Designing a minibinder against IFT122

The target is a segment of intraflagellar transport protein 122 homolog (IFT122), which helps move cargo within cilia. Its site consists mainly of strands and loops, where hydrophobic and aromatic side chains lie among acidic ones.

Target sequence: MRAVLAWREVVREECVYDITFKPDGSQVVIAAGKRVLVYDTADGSVIQPLSGHSAIVYCVDYAKDGKQFASGSADKSVIIWTSKLQGILRYTHNDSIQSLAYNPVTQQLASCTCSDFGE

Starting binder, 93 residues: SEKLMKIAMFLANNALKQMKKLSKKQIAKILTSKPFREAEREFLNAAKKFKKDEKDKKKKKSKKGKKLLIRAIIALIYLLAALFKQIRRVKNQ

Modelled complex:
Amino acid sequence: MRAVLAWREVVREECVYDITFKPDGSQVVIAAGKRVLVYDTADGSVIQPLSGHSAIVYCVDYAKDGKQFASGSADKSVIIWTSKLQGILRYTHNDSIQSLAYNPVTQQLASCTCSDFGE
Amino acid sequence: SEKLMKIAMFLANNALKQMKKLSKKQIAKILTSKPFREAEREFLNAAKKFKKDEKDKKKKKSKKGKKLLIRAIIALIYLLAALFKQIRRVKNQ
């Protein structure tokens, strides 16, 4: 019979780099490790972790209309997600994505890379 | 609200782990930064409203009291978001 493993077996905890809220406050989006985590704020249930990035996710930002959010990663990509958590677009840049911001008026997304090209 | 508090506690523990790697000067820069101070003020205000309402209600739980608790926890998560951004900023200097 196999010995029961101790519950103290350590699972490495991911570093959190960024957090954003859906504008209506119903979702929290967290950049943790290589994943984008989405939680429902009403009851704190995990809606789902989002895969698509192959390296650390540094930044997340929710569009002010609440219809989409973006994630940026060391894998040099920006992924656009719908509020229903479907990845709809992926843009690849020439370097790691350091920050993202949606323009609150135009809804245009700006990104900044390590090389300062801002693509 | 119990699960939402668990999210806040997870984020707080993660932030503390990252801050342990920082110098005292870096920590001071984070804690005196304007974005952190503004988020801290918003959290303290939300917590104050919840505690005042709890005191005024005495023996009766209310829908308003639960709503105020949730708002305070959300404000705490906003404070932690500001903290994560400032940690990354000082590490890049």
């Amino acid at each position: 019979m196999r010995a029961v493993l101790a519950w103290r077996e350590v699972v490495r905890e991911e570093c959190v780099y960024d957090i954003t809220f859906k504008p209506d406050g119903s979702q929290v989006v967290i950049a943790a490790g290589k994943r984008v985590l989405v939680y429902d704020t009403a009851d704190g249930s995990v809606i789902q972790p989002l895969s698509g990035h192959s390296a650390i996710v540094y930044c997340v930002d929710y569009a002010k209309d609440g219809k989409q959010f973006a994630s940026g990663s060391a894998d040099k990509s920006v992924i656009i997600w719908t509020s229903k958590l479907q990845g709809i677009l992926r843009y690849t840049h020439n370097d790691s994505i350091q920050s993202l911001a949606y323009n609150p008026v135009t809804q245009q997304l700006a990104s900044c890379t390590c090389s300062d090209f801002g693509e | 609200s119990e699960k939402l508090m668990k999210i806040a506690m997870f984020l707080a523990n993660n932030a503390l782990k990252q801050m342990k790697k920082l110098s005292k000067k870096q920590i001071a820069k984070i804690l005196t930064s304007k974005p952190f101070r503004e988020a801290e003020r918003e959290f303290l205000n939300a917590a104050k409203k919840f505690k005042k309402d709890e005191k005024d209600k005495k023996k009766k739980k209310s829908k308003k009291g639960k709503k105020l608790l949730i708002r305070a926890i959300i404000a705490l998560i906003y404070l932690l978001a500001a903290l994560f951004k400032q940690i990354r900023r000082v590490k890049n200097q």

Binder helix 1 initially meets target residues including V16, I30 and Y39, while helix 4 lies along target Y17, I19 and F21. None of these binders has been made or assayed; structures and outcomes alike are computed.

1. Problem: What happens when L11A shortens a side chain in helix 1? Solution: The variant is far more likely to bind, by the model, and becomes the working design. Leucine touches target V16, I19 and I30; alanine keeps only V16. The binder shifts, with its I7 reaching target I30, its L4 trading target T41 for Y39 and G44, and its K3 leaving target D43 and G44. The smaller residue probably lets the helix settle better.

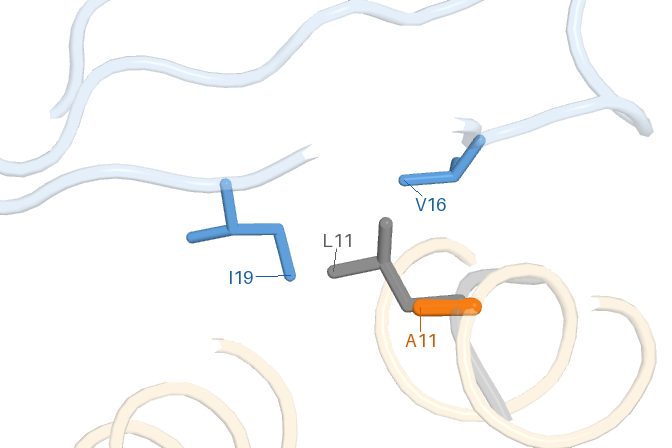
L11A near target V16 and I19, with the old binder laid onto the new pose, the old side chain gray, the new orange and target residues blue. Only one of the repeated predictions is pictured each time, with dashes for its possible hydrogen bonds; the text counts only contacts that most of the models share.

2. Problem: How does R88H, in helix 4, fare? Solution: It is predicted to be strongly deleterious. Arginine forms a salt bridge with target D18, whereas the shorter, mostly uncharged histidine finds no lasting partner. New contacts elsewhere, including a bridge from binder K85 to target D61, do not compensate.

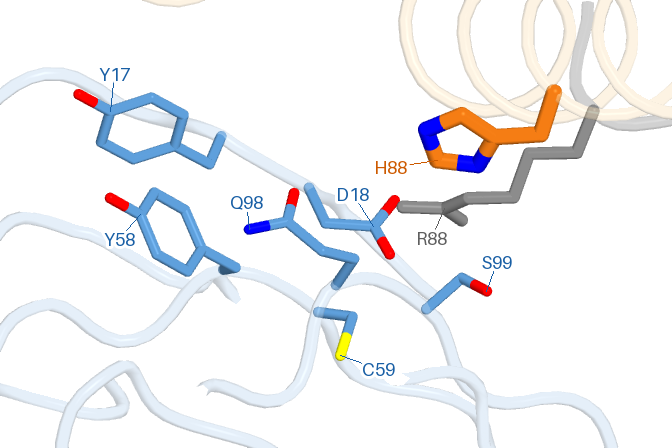
R88H with target Y17, D18, Y58 and Q98.

3. Problem: What does F10L do in helix 1? Solution: The mutation is predicted to be beneficial and is kept. Phenylalanine rests against target E14 and V16, leucine against V16 alone, so the contacts do not explain the gain.

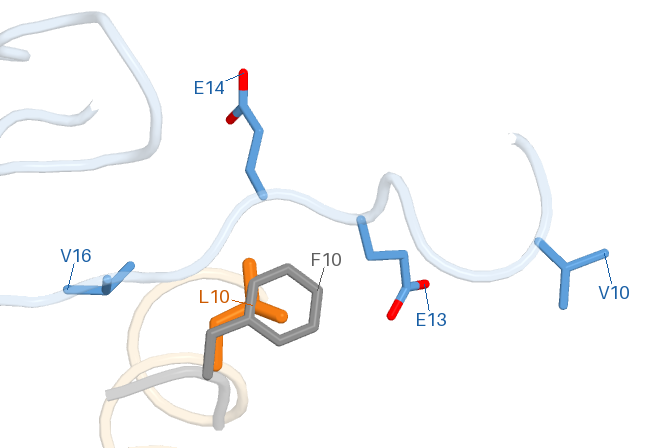
F10L beside target E14 and V16.

4. Problem: What follows from R88K? Solution: The predicted effect is neutral, and arginine stays. Lysine preserves the salt bridge to target D18, suggesting that a positive charge on a long side chain is what matters.

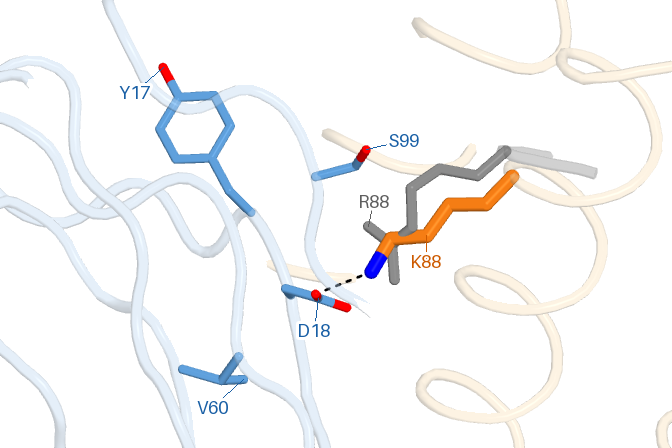
R88K near target Y17 and D18.

5. Problem: How do S1A at the N terminus, L4I and L10K in helix 1, and Y78W in helix 4 combine? Solution: By the model, this variant is much less likely to bind. Binder I4 retains target Y39 and G44, and W78 retains target F21, while A1 loses a faint touch on target G44. Binder K10 only grazes target E13, E14 and V16. Losing leucine's hydrophobic contact there may hurt, but no mutation is isolated.

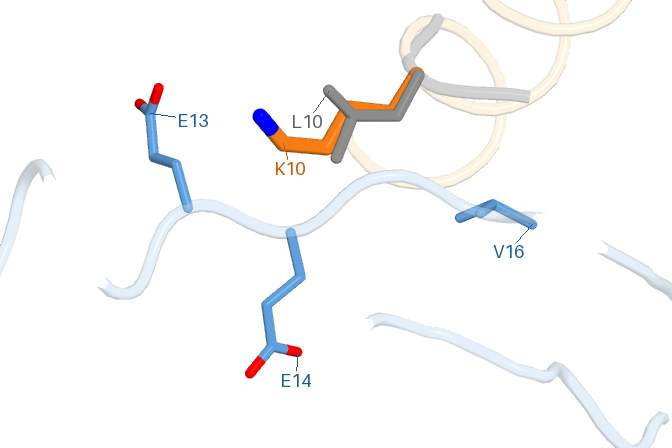
L10K with target E13, E14 and V16.

6. Problem: What about K3E in helix 1, L22M in a loop, and I70L and I74V in helix 4? Solution: The set is predicted to be beneficial, and all four enter the working design. Where lysine merely brushes target Y39, glutamate lies against it and forms a hydrogen bond, as suits a carboxylate beside a tyrosine hydroxyl. Binder L70 keeps target D43 and adds G44, V74 preserves contact with target F21 and T41, and position 22 still has no stable partner. The new bond plausibly helps, though the credit belongs to the group.

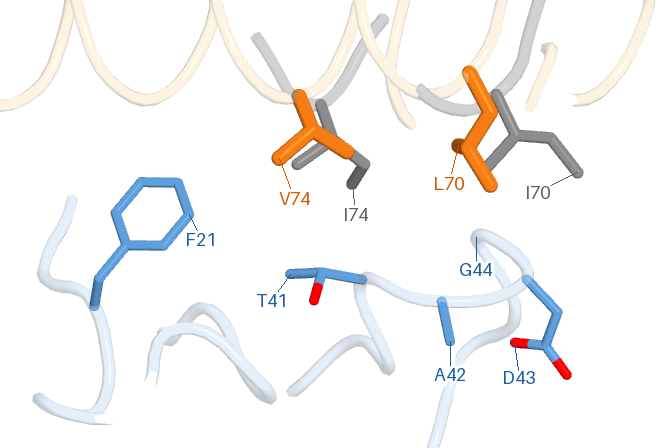
I70L and I74V with target F21, T41, D43 and G44.

7. Problem: Where do E3D and I7M in helix 1, with A81V and R88Q in helix 4, lead? Solution: They leave the design less likely to bind, by the model. The first three keep their partners, but uncharged glutamine loses arginine's bridge to target D18 and its hydrogen bond to the target Y58 backbone. Binder F84 also leaves target Y17 and D18. Given R88H, the missing charge is a reasonable suspect.

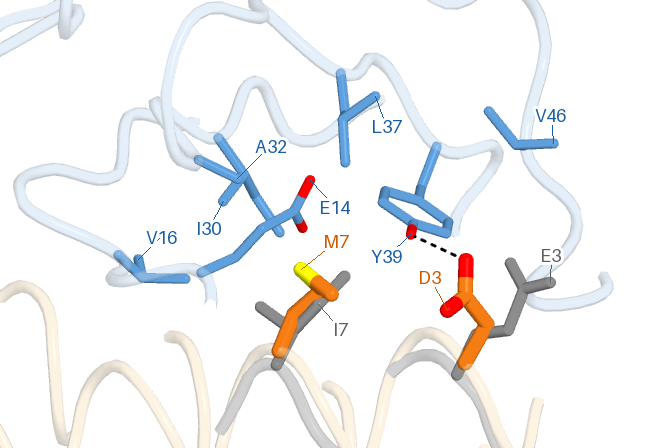
I7M and E3D near target I30 and Y39.

8. Problem: What results from E3W and L4Y in helix 1, plus L70S and R71Q in helix 4? Solution: The prediction is strongly deleterious. Both aromatics touch target Y39, but the glutamate's hydrogen bond is gone. Serine hardly reaches target D43 and loses G44, while glutamine gives up arginine's bond to the target T41 backbone. A looser hold on this target loop may contribute.

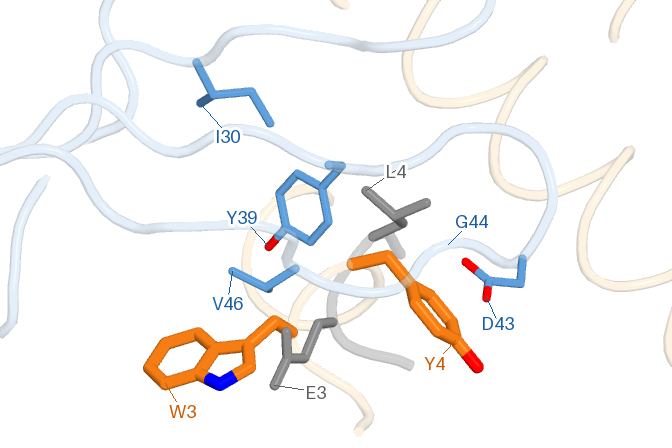
E3W and L4Y with target Y39, G44 and V46.

9. Problem: How does R88K behave in the present working design? Solution: It is again predicted to be neutral and is not adopted. Lysine keeps the bridge to target D18 without arginine's bond to the target Y58 backbone, so that bond appears dispensable.

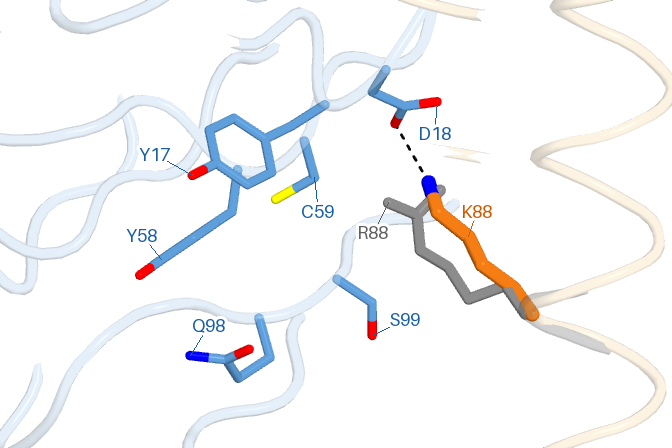
R88K beside target D18 and Y58.

10. Problem: What comes of moving a side-chain branch with I77L in helix 4? Solution: The model finds binding about equally likely, and isoleucine remains. Leucine holds target F21 but loses I19, while binder I7 gains target V16, perhaps an even exchange.

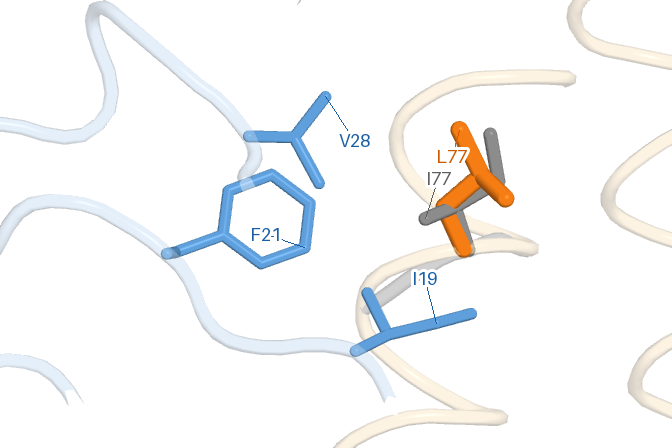
I77L with target I19, F21 and V28.

11. Problem: And M19L, in helix 1? Solution: This mutation is predicted to be neutral and is left out. Neither side chain makes sustained contact with the target, which probably explains the indifference.

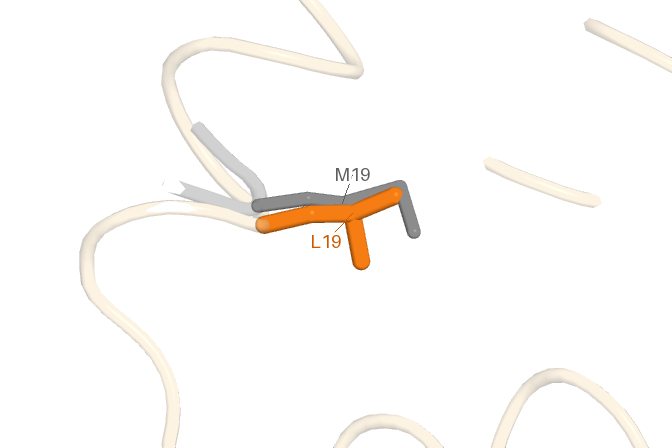
M19L, with no target residue close enough to draw.

12. Problem: How does helix 4 respond to L70V, A81L, F84Y and R88K? Solution: Binding becomes far less likely, by the model. Binder V70 loses target G44, and Y84 exchanges target I19 for a hydrogen bond to the target V16 backbone. Binder L81 still meets target I19 and F21, but K88 now misses target D18, and binder L10 leaves target V16. Since R88K alone is tolerated, added bulk at 81 or 84 may be displacing the helix.

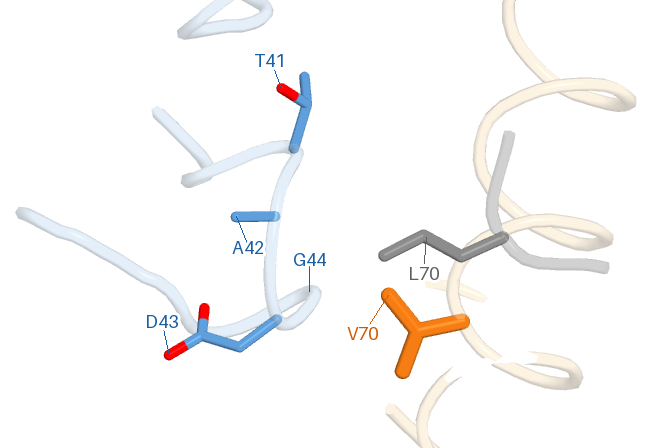
L70V near target T41, A42, D43 and G44.

13. Problem: What is the effect of A11I in helix 1? Solution: It is predicted to be highly deleterious. Isoleucine keeps target V16 and adds I19, yet binder N14, I77 and R88 lose target C15, I19 and Y58, respectively. As with the original leucine, a large side chain here seems to prop the binder away from a better fit.

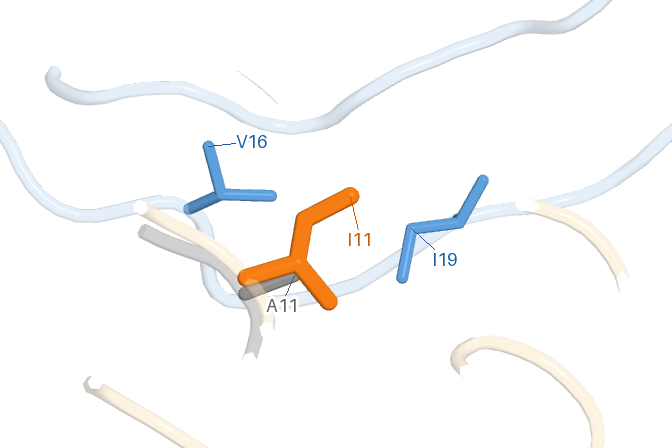
A11I beside target V16 and I19.

14. Problem: What does exchanging rings through Y78H do in helix 4? Solution: The change is neutral in the prediction, and tyrosine is retained. Either ring lies against target F21, so this contact apparently does not require tyrosine's size or hydroxyl.

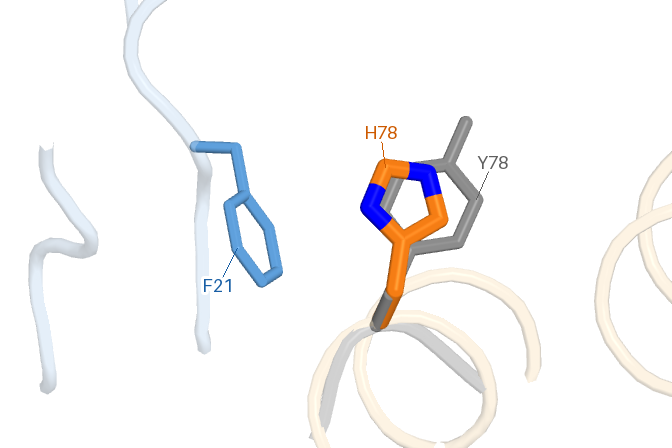
Y78H with target F21.

15. Problem: How does V74N, in the same helix, turn out? Solution: The variant is less likely to bind, by the model. Asparagine hydrogen-bonds to target Y39 and the T41 backbone but abandons valine's contact with target F21. Binder E3 and I7 also lose target Y39. The new polar bonds seem not to repay the contacts they displace.

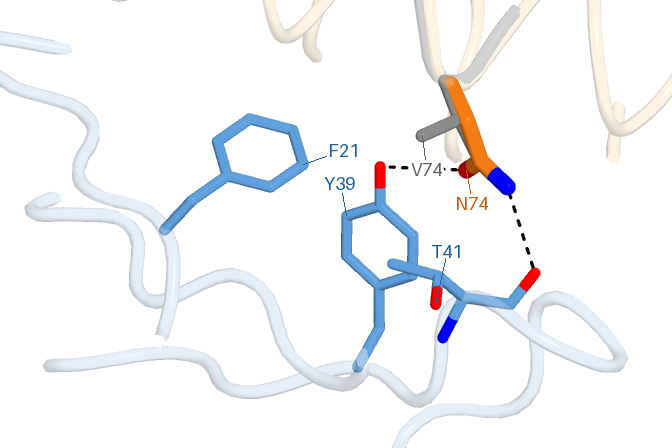
V74N with target F21, Y39 and T41.

16. Problem: What if E3K, L10F, L70I and V74I restore their starting residues? Solution: Together they are predicted to be deleterious. Binder K3 loses the hydrogen bond to target Y39, and I70 loses target G44. Binder I74 keeps the same partners, while F10 spreads onto target V10, V11 and E14. This fits a role for position 3 or 70 without singling out either.

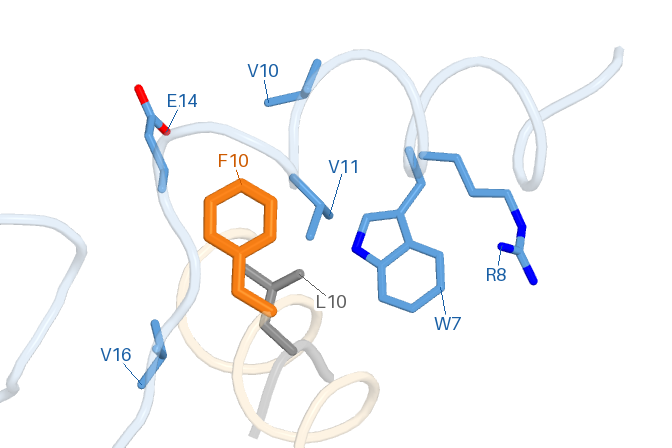
L10F near target V10, V11, E14 and V16.

17. Problem: What does L10F do alone? Solution: It is predicted to be neutral, and leucine stays. Both residues contact target V16. Leucine's earlier advantage may therefore depend on the surrounding sequence, and the preceding loss probably involves the other reversions.

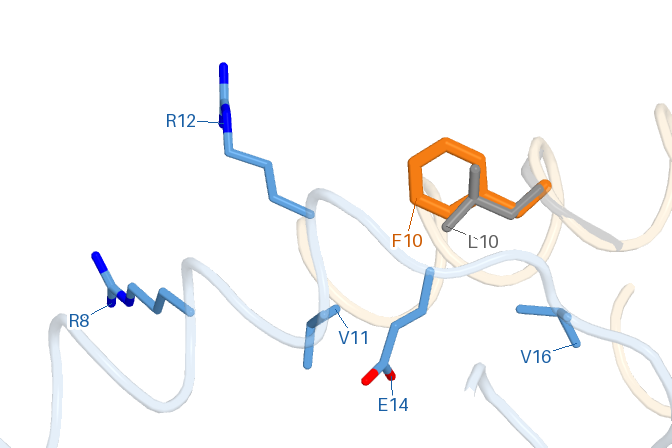
L10F with target V11, E14 and V16.

18. Problem: How does L10M in helix 1 fare with V74Y, A81W and F84V in helix 4? Solution: The model rates this variant far less likely to bind. The replaced residues meet target V16 through I19, F21 and T41, but the new binder cannot be placed reliably, so its contacts are unknown. Large rings at 74 and 81 might crowd target F21, though that is conjecture.

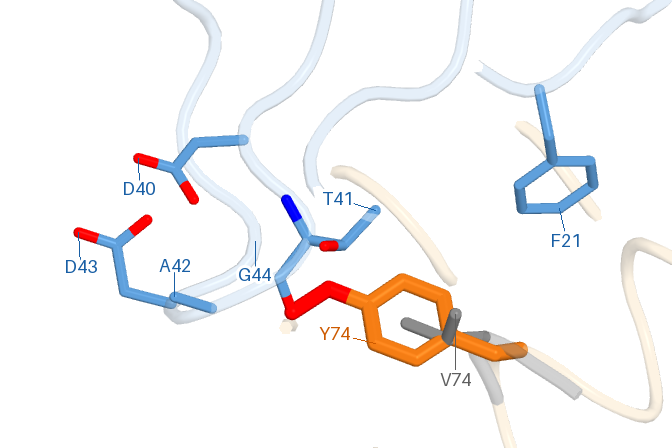
V74Y with target F21, T41 and D43.

The best design overall is variant 6, which carries K3E, F10L, L11A, L22M, I70L and I74V. Its interface is confidently predicted, and by the model it is far more likely to bind than the start.

Final sequence: SEELMKIAMLAANNALKQMKKMSKKQIAKILTSKPFREAEREFLNAAKKFKKDEKDKKKKKSKKGKKLLLRAIVALIYLLAALFKQIRRVKNQ

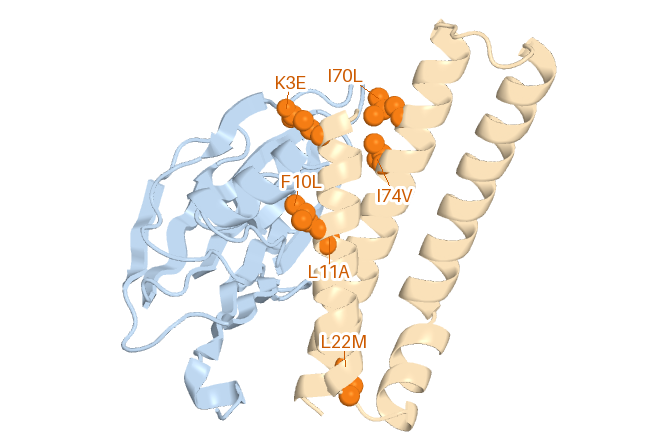
The final complex, with the target pale blue, the binder pale orange and side chains that differ from the start as orange spheres.

The predictions favor a binder with a small residue, alanine, at position 11 against target V16, and a long, positively charged one, arginine or lysine, at 88 to reach target D18. Binder I77, Y78, A81 and F84 cover the hydrophobic surface around target I19 and F21, with leucine tolerated at 77 and histidine at 78. Position 74 is better served by valine than asparagine, and 10 accepts leucine or phenylalanine. On the evidence of grouped mutations only, the model also favors binder E3 at target Y39, and binder L70 and R71 along the target loop from T41 to G44. It argues against bulk at 11, loss of charge at 88 and, more tentatively, larger residues at 81.